Side-chain choices in a minibinder against Plasmodium acylphosphatase

The starting design is a 63-residue minibinder whose three helices lie against a mostly helical surface of Plasmodium acylphosphatase.

Starting design: SMSIAEQLYIIKRAIEEYFNLNQLKAKLKRVKKMKEKSRDIAIMKSENIEFLEKLIKEREAAQ

Target: MRISILSSFLFLLPKTKYLANKNYTRRQFTNYSKMIYKFDFEVFGKVQGVFFRKYTKLEADVLNIKGYVQNTDKNTVIGTAESENKESLDKFRNFLTNKGSPSSRIDKCLITNEKTTDVYSTNSFHIKR

The two are predicted to dock like this:
Amino acid sequence: MRISILSSFLFLLPKTKYLANKNYTRRQFTNYSKMIYKFDFEVFGKVQGVFFRKYTKLEADVLNIKGYVQNTDKNTVIGTAESENKESLDKFRNFLTNKGSPSSRIDKCLITNEKTTDVYSTNSFHIKR
Amino acid sequence: SMSIAEQLYIIKRAIEEYFNLNQLKAKLKRVKKMKEKSRDIAIMKSENIEFLEKLIKEREAAQ
Repeated sequence: MRISILSSFLFLLPKTKYLANKNYTRRQFTNYSKMIYKFDFEVFGKVQGVFFRKYTKLEADVLNIKGYVQNTDKNTVIGTAESENKESLDKFRNFLTNKGSPSSRIDKCLITNEKTTDVYSTNSFHIKR
Repeated sequence: SMSIAEQLYIIKRAIEEYFNLNQLKAKLKRVKKMKEKSRDIAIMKSENIEFLEKLIKEREAAQ
């Protein structure tokens, strides 16, 4: 990949700081109980040594997903994903099931413990060691 | 620090997530009107058109 390609795609982004200000438009007057969708995952295939965890965190940050991702000693990748936005969480599930990192091959993705909660377990998405 | 590939991933994903179909079409029109004043600009224009056309096609197929 060339530096000119990176610069060219920056041209397509909005001039404003929408990514930095996304949380500014969050409703401050919401009195409803927060509903947080959650699942655990395990991804099988060529998913270690291919930057899978790093791209999973990048995707989570784009989608505002909280949770973690971790390599296992079984050559799989596990973690948890949480979001107030069901659509964002569905897109994250699609990343884990069908996309992954550029060099990865996803053979399957097991989704378990699908539920809702009132609170986030974490304030970020992180790579767990 | 992120590699160029990782930075490109984030930028493309941000475009995919933050723009609706009409906004993508408007961006494509603007890019197509760019003057090719240098080889670098011509390459940039071509690659942006290819990316936007593919994305628009995928979204129209999903409707």

The binder's first helix sets E6, R13 and E17 against the oppositely charged target residues K54, E59 and K91. All three helices also meet a largely hydrophobic stretch of the target, from I5 to P14. Every structure and binding change here comes from a computational model, not from measurement. Each variant is compared with the baseline, the best design so far.

1. Does the E47→G variant bind the target better or worse than the baseline? Neither; the prediction is about the same. Glycine gives up the third helix's contact with target I5. Elsewhere, binder V31 gains target F11 while binder I11 loses target L6. The starting design remains the baseline.

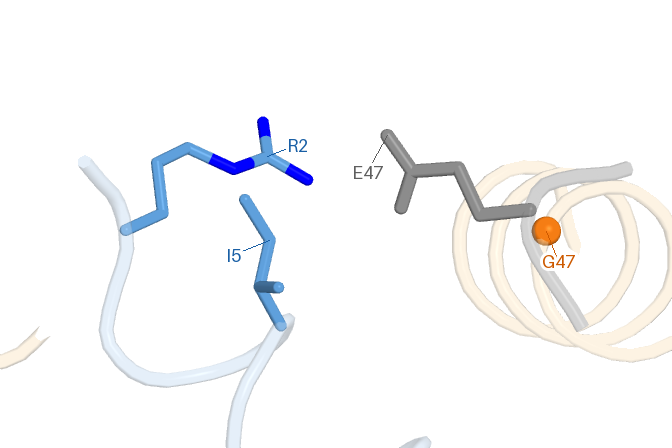
E47→G near target R2 and I5, with the old side chain gray, the new one orange and target residues blue. Here and below, any dashes link polar atoms that lie close in one sampled model; the text goes by what most predictions agree on, which may be fewer bonds.

2. Will the target be held less tightly after I4→P? No, about equally tightly in the model. I4, early in the first helix, only grazes target R2 and I3, and proline makes no lasting contact. There seems little to lose here, and the baseline stands.

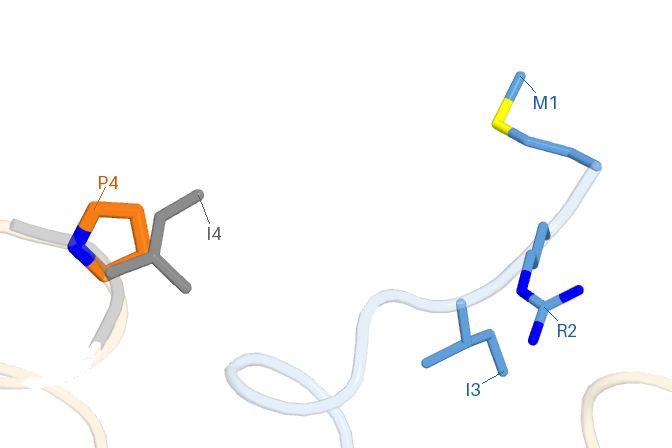
I4→P near target M1, R2 and I3.

3. Does E17→D enhance affinity? No, predicted affinity is diminished. E17 rests against target V62 and L63 and forms a salt bridge with K91. The variant cannot be placed reliably, but a shorter, still charged side chain may pack less well on this patch.

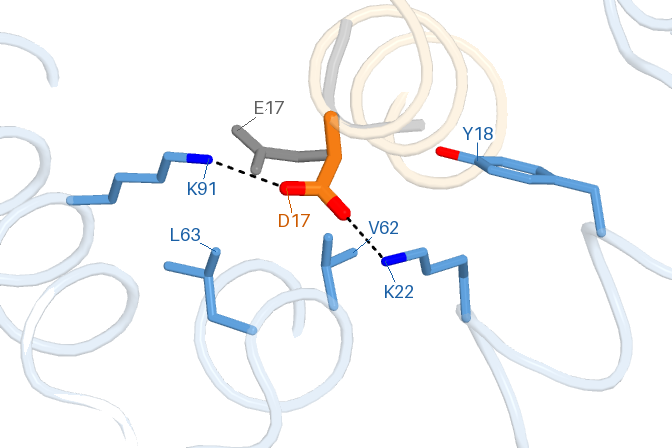
E17→D with target V62, L63 and K91 among its neighbours.

4. Is E6→L harmful or helpful? Harmful, the model suggests. E6 lies against target K54, Y55 and L58, pairing its charge with K54. Leucine cannot form that salt bridge, a plausible cost, although the variant's placement is uncertain.

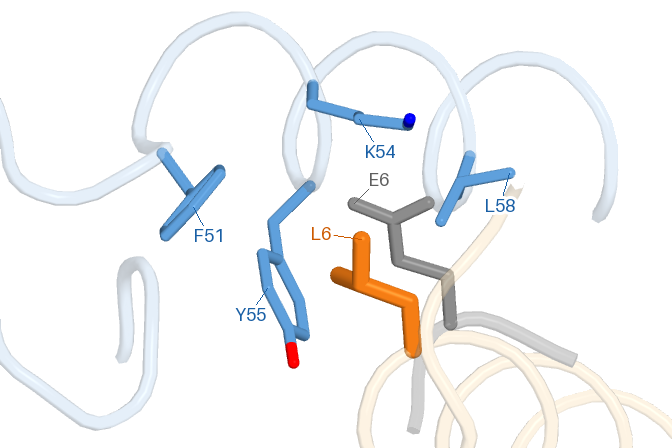
E6→L beside target F51, K54, Y55 and L58.

5. Does the Q7→Y variant bind more tightly than the baseline? No, it is predicted to bind about as tightly. Q7, in the first helix, touches target L6, whereas tyrosine finds no steady partner. Binder L8 and I11 also lose target L6, and I11 loses target L10, so these contacts appear dispensable. Q7 stays.

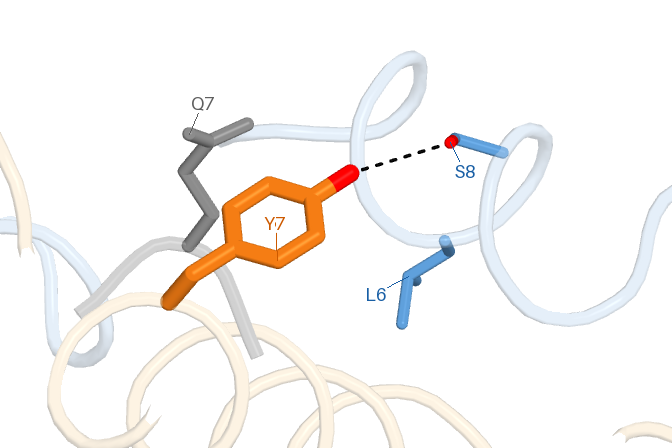
Q7→Y near target L6 and S8.

6. Does the R13→E variant bind the target better or worse than the baseline? Worse; predicted binding drops. R13 forms a salt bridge with target E59 and leans on V62. Glutamate would bring two negative charges together, though the model settles on no arrangement that would confirm the repulsion.

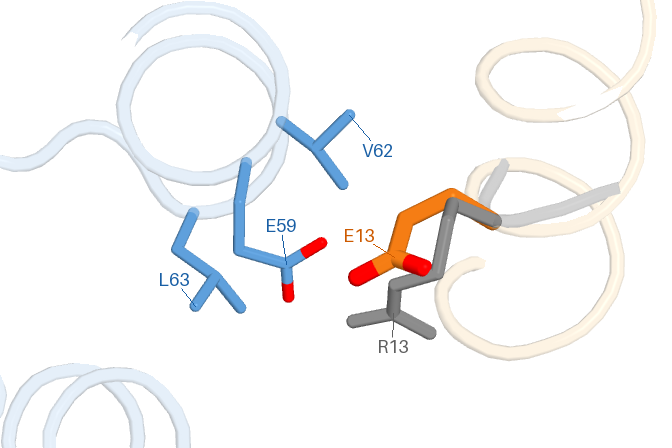
R13→E overlaid on the baseline pose, with target E59, V62 and L63.

7. Will R13→Y loosen the hold on the target? Yes, a looser hold is predicted, with no dependable pose. Tyrosine could offer its ring to target V62, but it lacks the positive charge that probably suits E59.

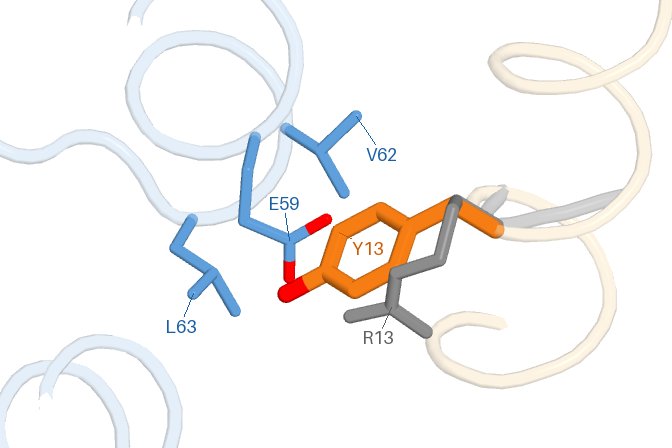
R13→Y overlaid on the baseline pose, beside target E59, V62 and L63.

8. Does F51→R raise affinity? No, computed affinity falls. F51, in the third helix, nestles against target F9 and L12. Where arginine would sit is unclear, but its charge is probably a poor match for these hydrophobic neighbours.

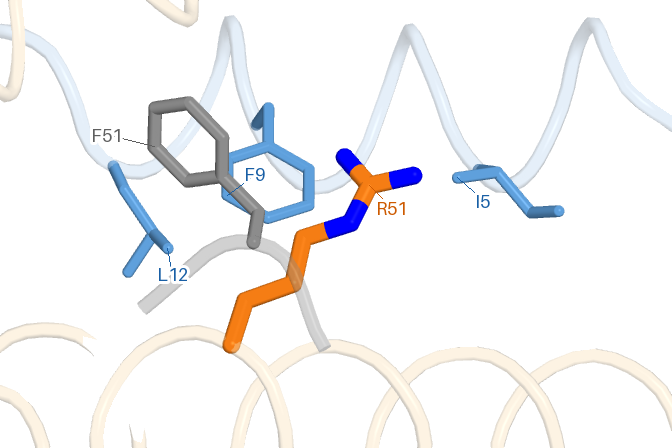
F51→R near target I5, F9 and L12.

9. Does R13→M hurt or help? It is predicted to hurt, and the pose is unresolved. Methionine is long and flexible like arginine but cannot form a salt bridge with target E59, which suggests that a side chain able to pack on V62 is not enough.

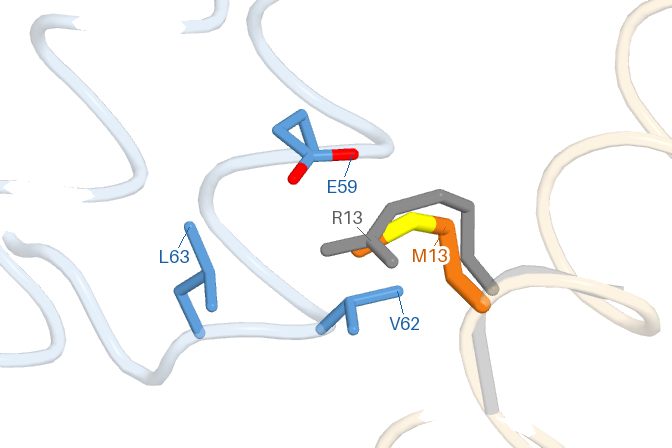
R13→M overlaid on the baseline pose, near target E59, V62 and L63.

10. Does the A14→S variant bind more tightly? Yes, more tightly in the model. In the first helix, alanine brushes target L13, while serine brushes target V62, and binder I11 loses target L6. These contacts do not explain the gain. S14 is carried into the new baseline.

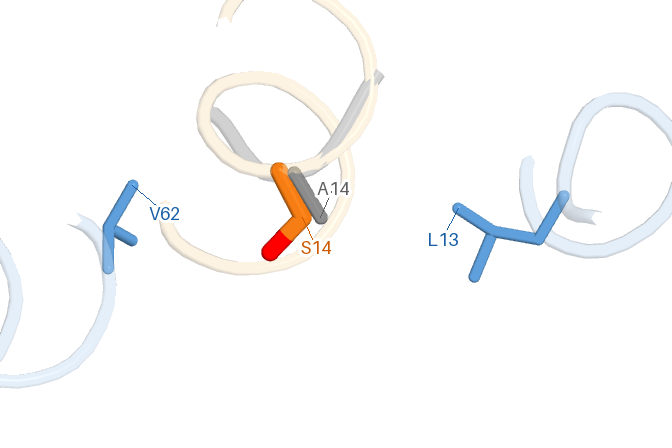
A14→S with target L13 and V62.

11. Is binding better or worse with E17→I? Worse; modelled binding drops. Isoleucine could suit target V62 and L63, but it gives up the salt bridge to K91. In this sequence the exchange apparently does not pay, and no reliable pose emerges.

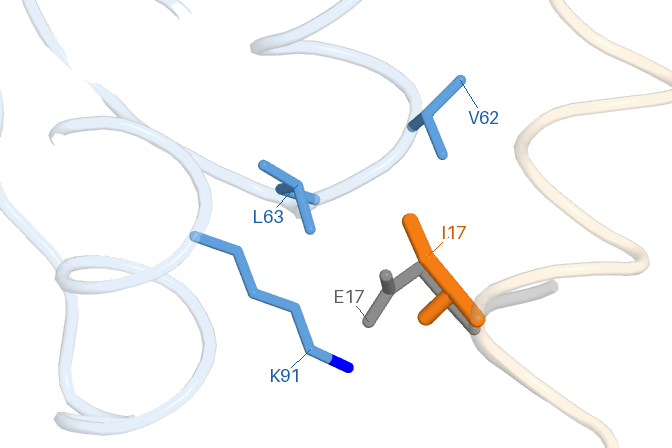
E17→I beside target V62, L63 and K91.

12. Will the target be bound less tightly after E17→R? Yes, far less tightly, by prediction. The substitution replaces a partner for target K91 with a like charge. Repulsion is a reasonable inference, though the variant's contacts are uncertain.

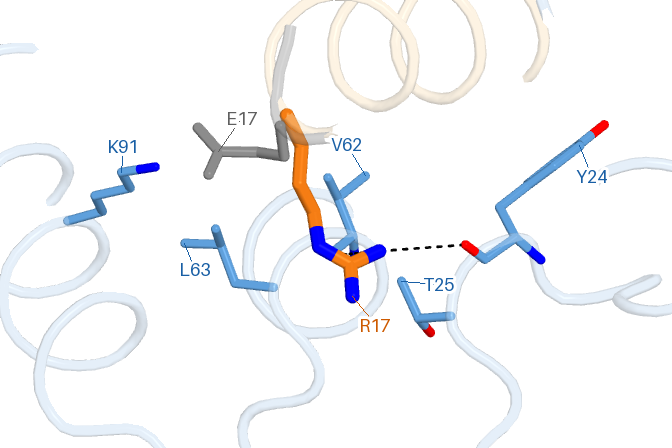
E17→R with target Y24, T25, V62, L63 and K91.

13. Does N48→W enhance affinity? No, expected affinity is diminished. From the third helix, N48 hydrogen-bonds to the backbone of target S8 and touches L12. Tryptophan may be too bulky for this close approach; the model cannot place the variant with confidence.

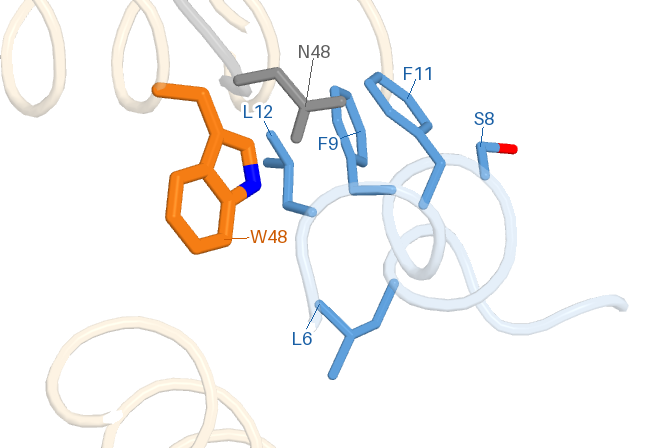
N48→W among target L6, S8, F9, F11 and L12.

14. Is V31→E harmful or helpful? Harmful, according to the prediction. V31, in the second helix, only skims target F11 and L12. The variant has no settled pose, but glutamate may pay a price for shedding water beside those nonpolar side chains.

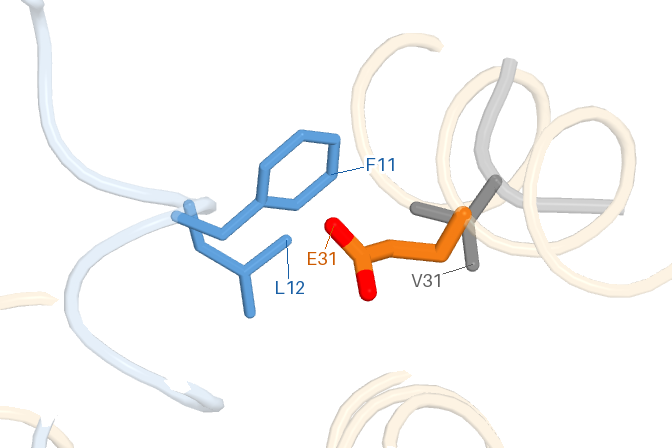
V31→E overlaid on the baseline pose, with target F11 and L12.

15. Does the R13→K variant bind more tightly? No, far less tightly in the model, with no trustworthy placement. Lysine keeps the charge, so charge alone seems insufficient. Arginine's longer reach and broad hydrogen-bonding tip may let it engage target E59 while lying against V62.

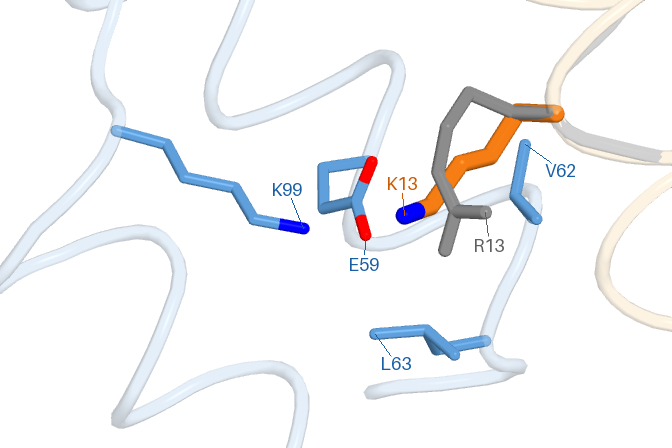
R13→K overlaid on the baseline pose, with target E59, V62, L63 and K99.

16. Does the I15→L variant bind the target better or worse than the baseline? Better; predicted binding improves. In the first helix, isoleucine touches target L12 and L13, while leucine keeps only L12. Binder Y18 gains a hydrogen bond to the backbone of target V62, and binder I11 and V31 pick up target L6 and F11. Binder L8, I11 and K12 lose target L6, L10 and F9, respectively. Leucine's different branching may let the surrounding interface settle more favorably. L15 joins S14 in the baseline.

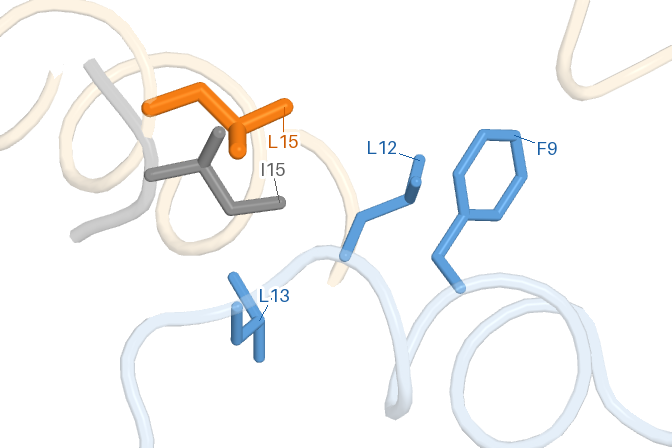
I15→L near target F9, L12 and L13.

17. Will E17→I, made on this baseline, loosen binding? No, far tighter binding is predicted. Isoleucine packs against target L63 and K91, giving up V62 and the salt bridge. The binder shifts: its I10 reaches target V62, its I11 reaches target L12, and its R13 nears the like charge of target K99. Binder E6, Q7 and L8 lose target Y55, L6 and I5, respectively. Only L15 distinguishes this sequence from variant 11, so leucine may permit a pose in which hydrophobic packing at 17 pays off. I17 is kept.

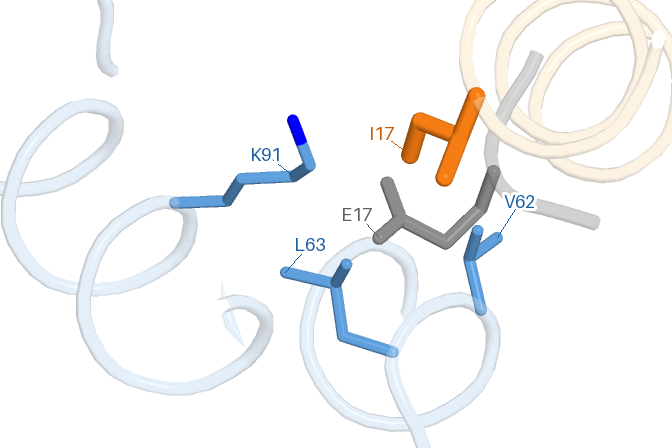
E17→I with target V62, L63 and K91.

18. Does R30→Q enhance affinity? No, computed affinity is greatly diminished. R30, in the second helix, lies against target F11, and glutamine holds no stable contact. The pose moves, and although binder I11 gains target F9, binder K27 loses its hydrogen bond to the target F11 backbone. Binder Y9 and F19 also lose packing against target E59 and L12. Arginine's long side chain may brace the arrangement against the aromatic ring, and R30 stays.

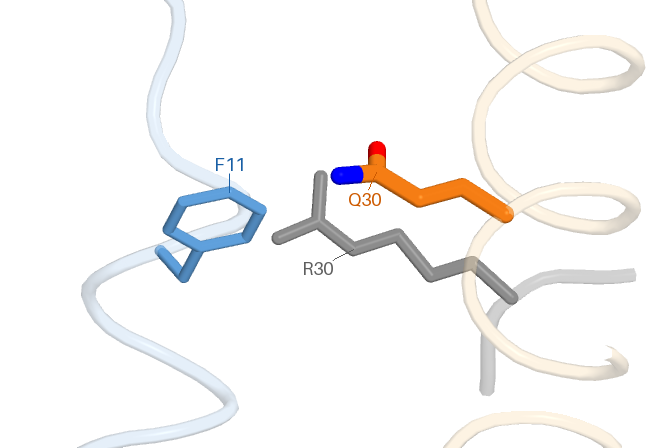
R30→Q beside target F11.

The best design overall is variant 17, which carries A14→S, I15→L and E17→I. It ranks far above the start in predicted binding, and its interface is modelled with confidence.

Final design: SMSIAEQLYIIKRSLEIYFNLNQLKAKLKRVKKMKEKSRDIAIMKSENIEFLEKLIKEREAAQ

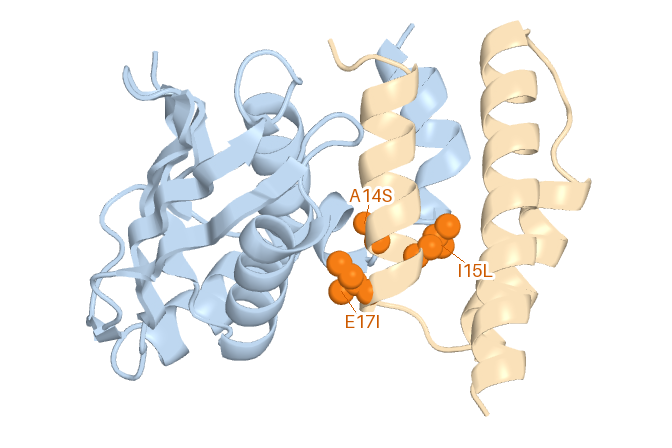
The final complex, with the target pale blue, the binder pale orange and the side chains that differ from the start as orange spheres.

The predictions favor a binder that serves two different target surfaces. Along the charged helical face, they favor glutamate at binder position 6 for target K54 and arginine at 13 for target E59, where even lysine fares much worse. Binder Y9 and Y18 add hydrogen bonds in the final model, though neither is varied. Serine is preferred to alanine at 14, for reasons the contacts leave open. Isoleucine at 17 suits target L63 and K91 when leucine occupies binder position 15; with isoleucine at 15, glutamate is the better choice at 17.

On the hydrophobic stretch around target F11 and L12, the predictions favor nonpolar side chains at binder positions 15 and 31, arginine at 30 and a compact asparagine at 48. Phenylalanine is preferred to arginine at 51 in the starting design, although it makes no steady contact in the final one. Binder positions 4, 7 and 47 tolerate the substitutions tried. The changes to avoid, on these predictions, are replacing R13 or R30, removing the acid at 6, placing aspartate or arginine at 17, adding charge at 31 or 51, and putting a bulky ring at 48.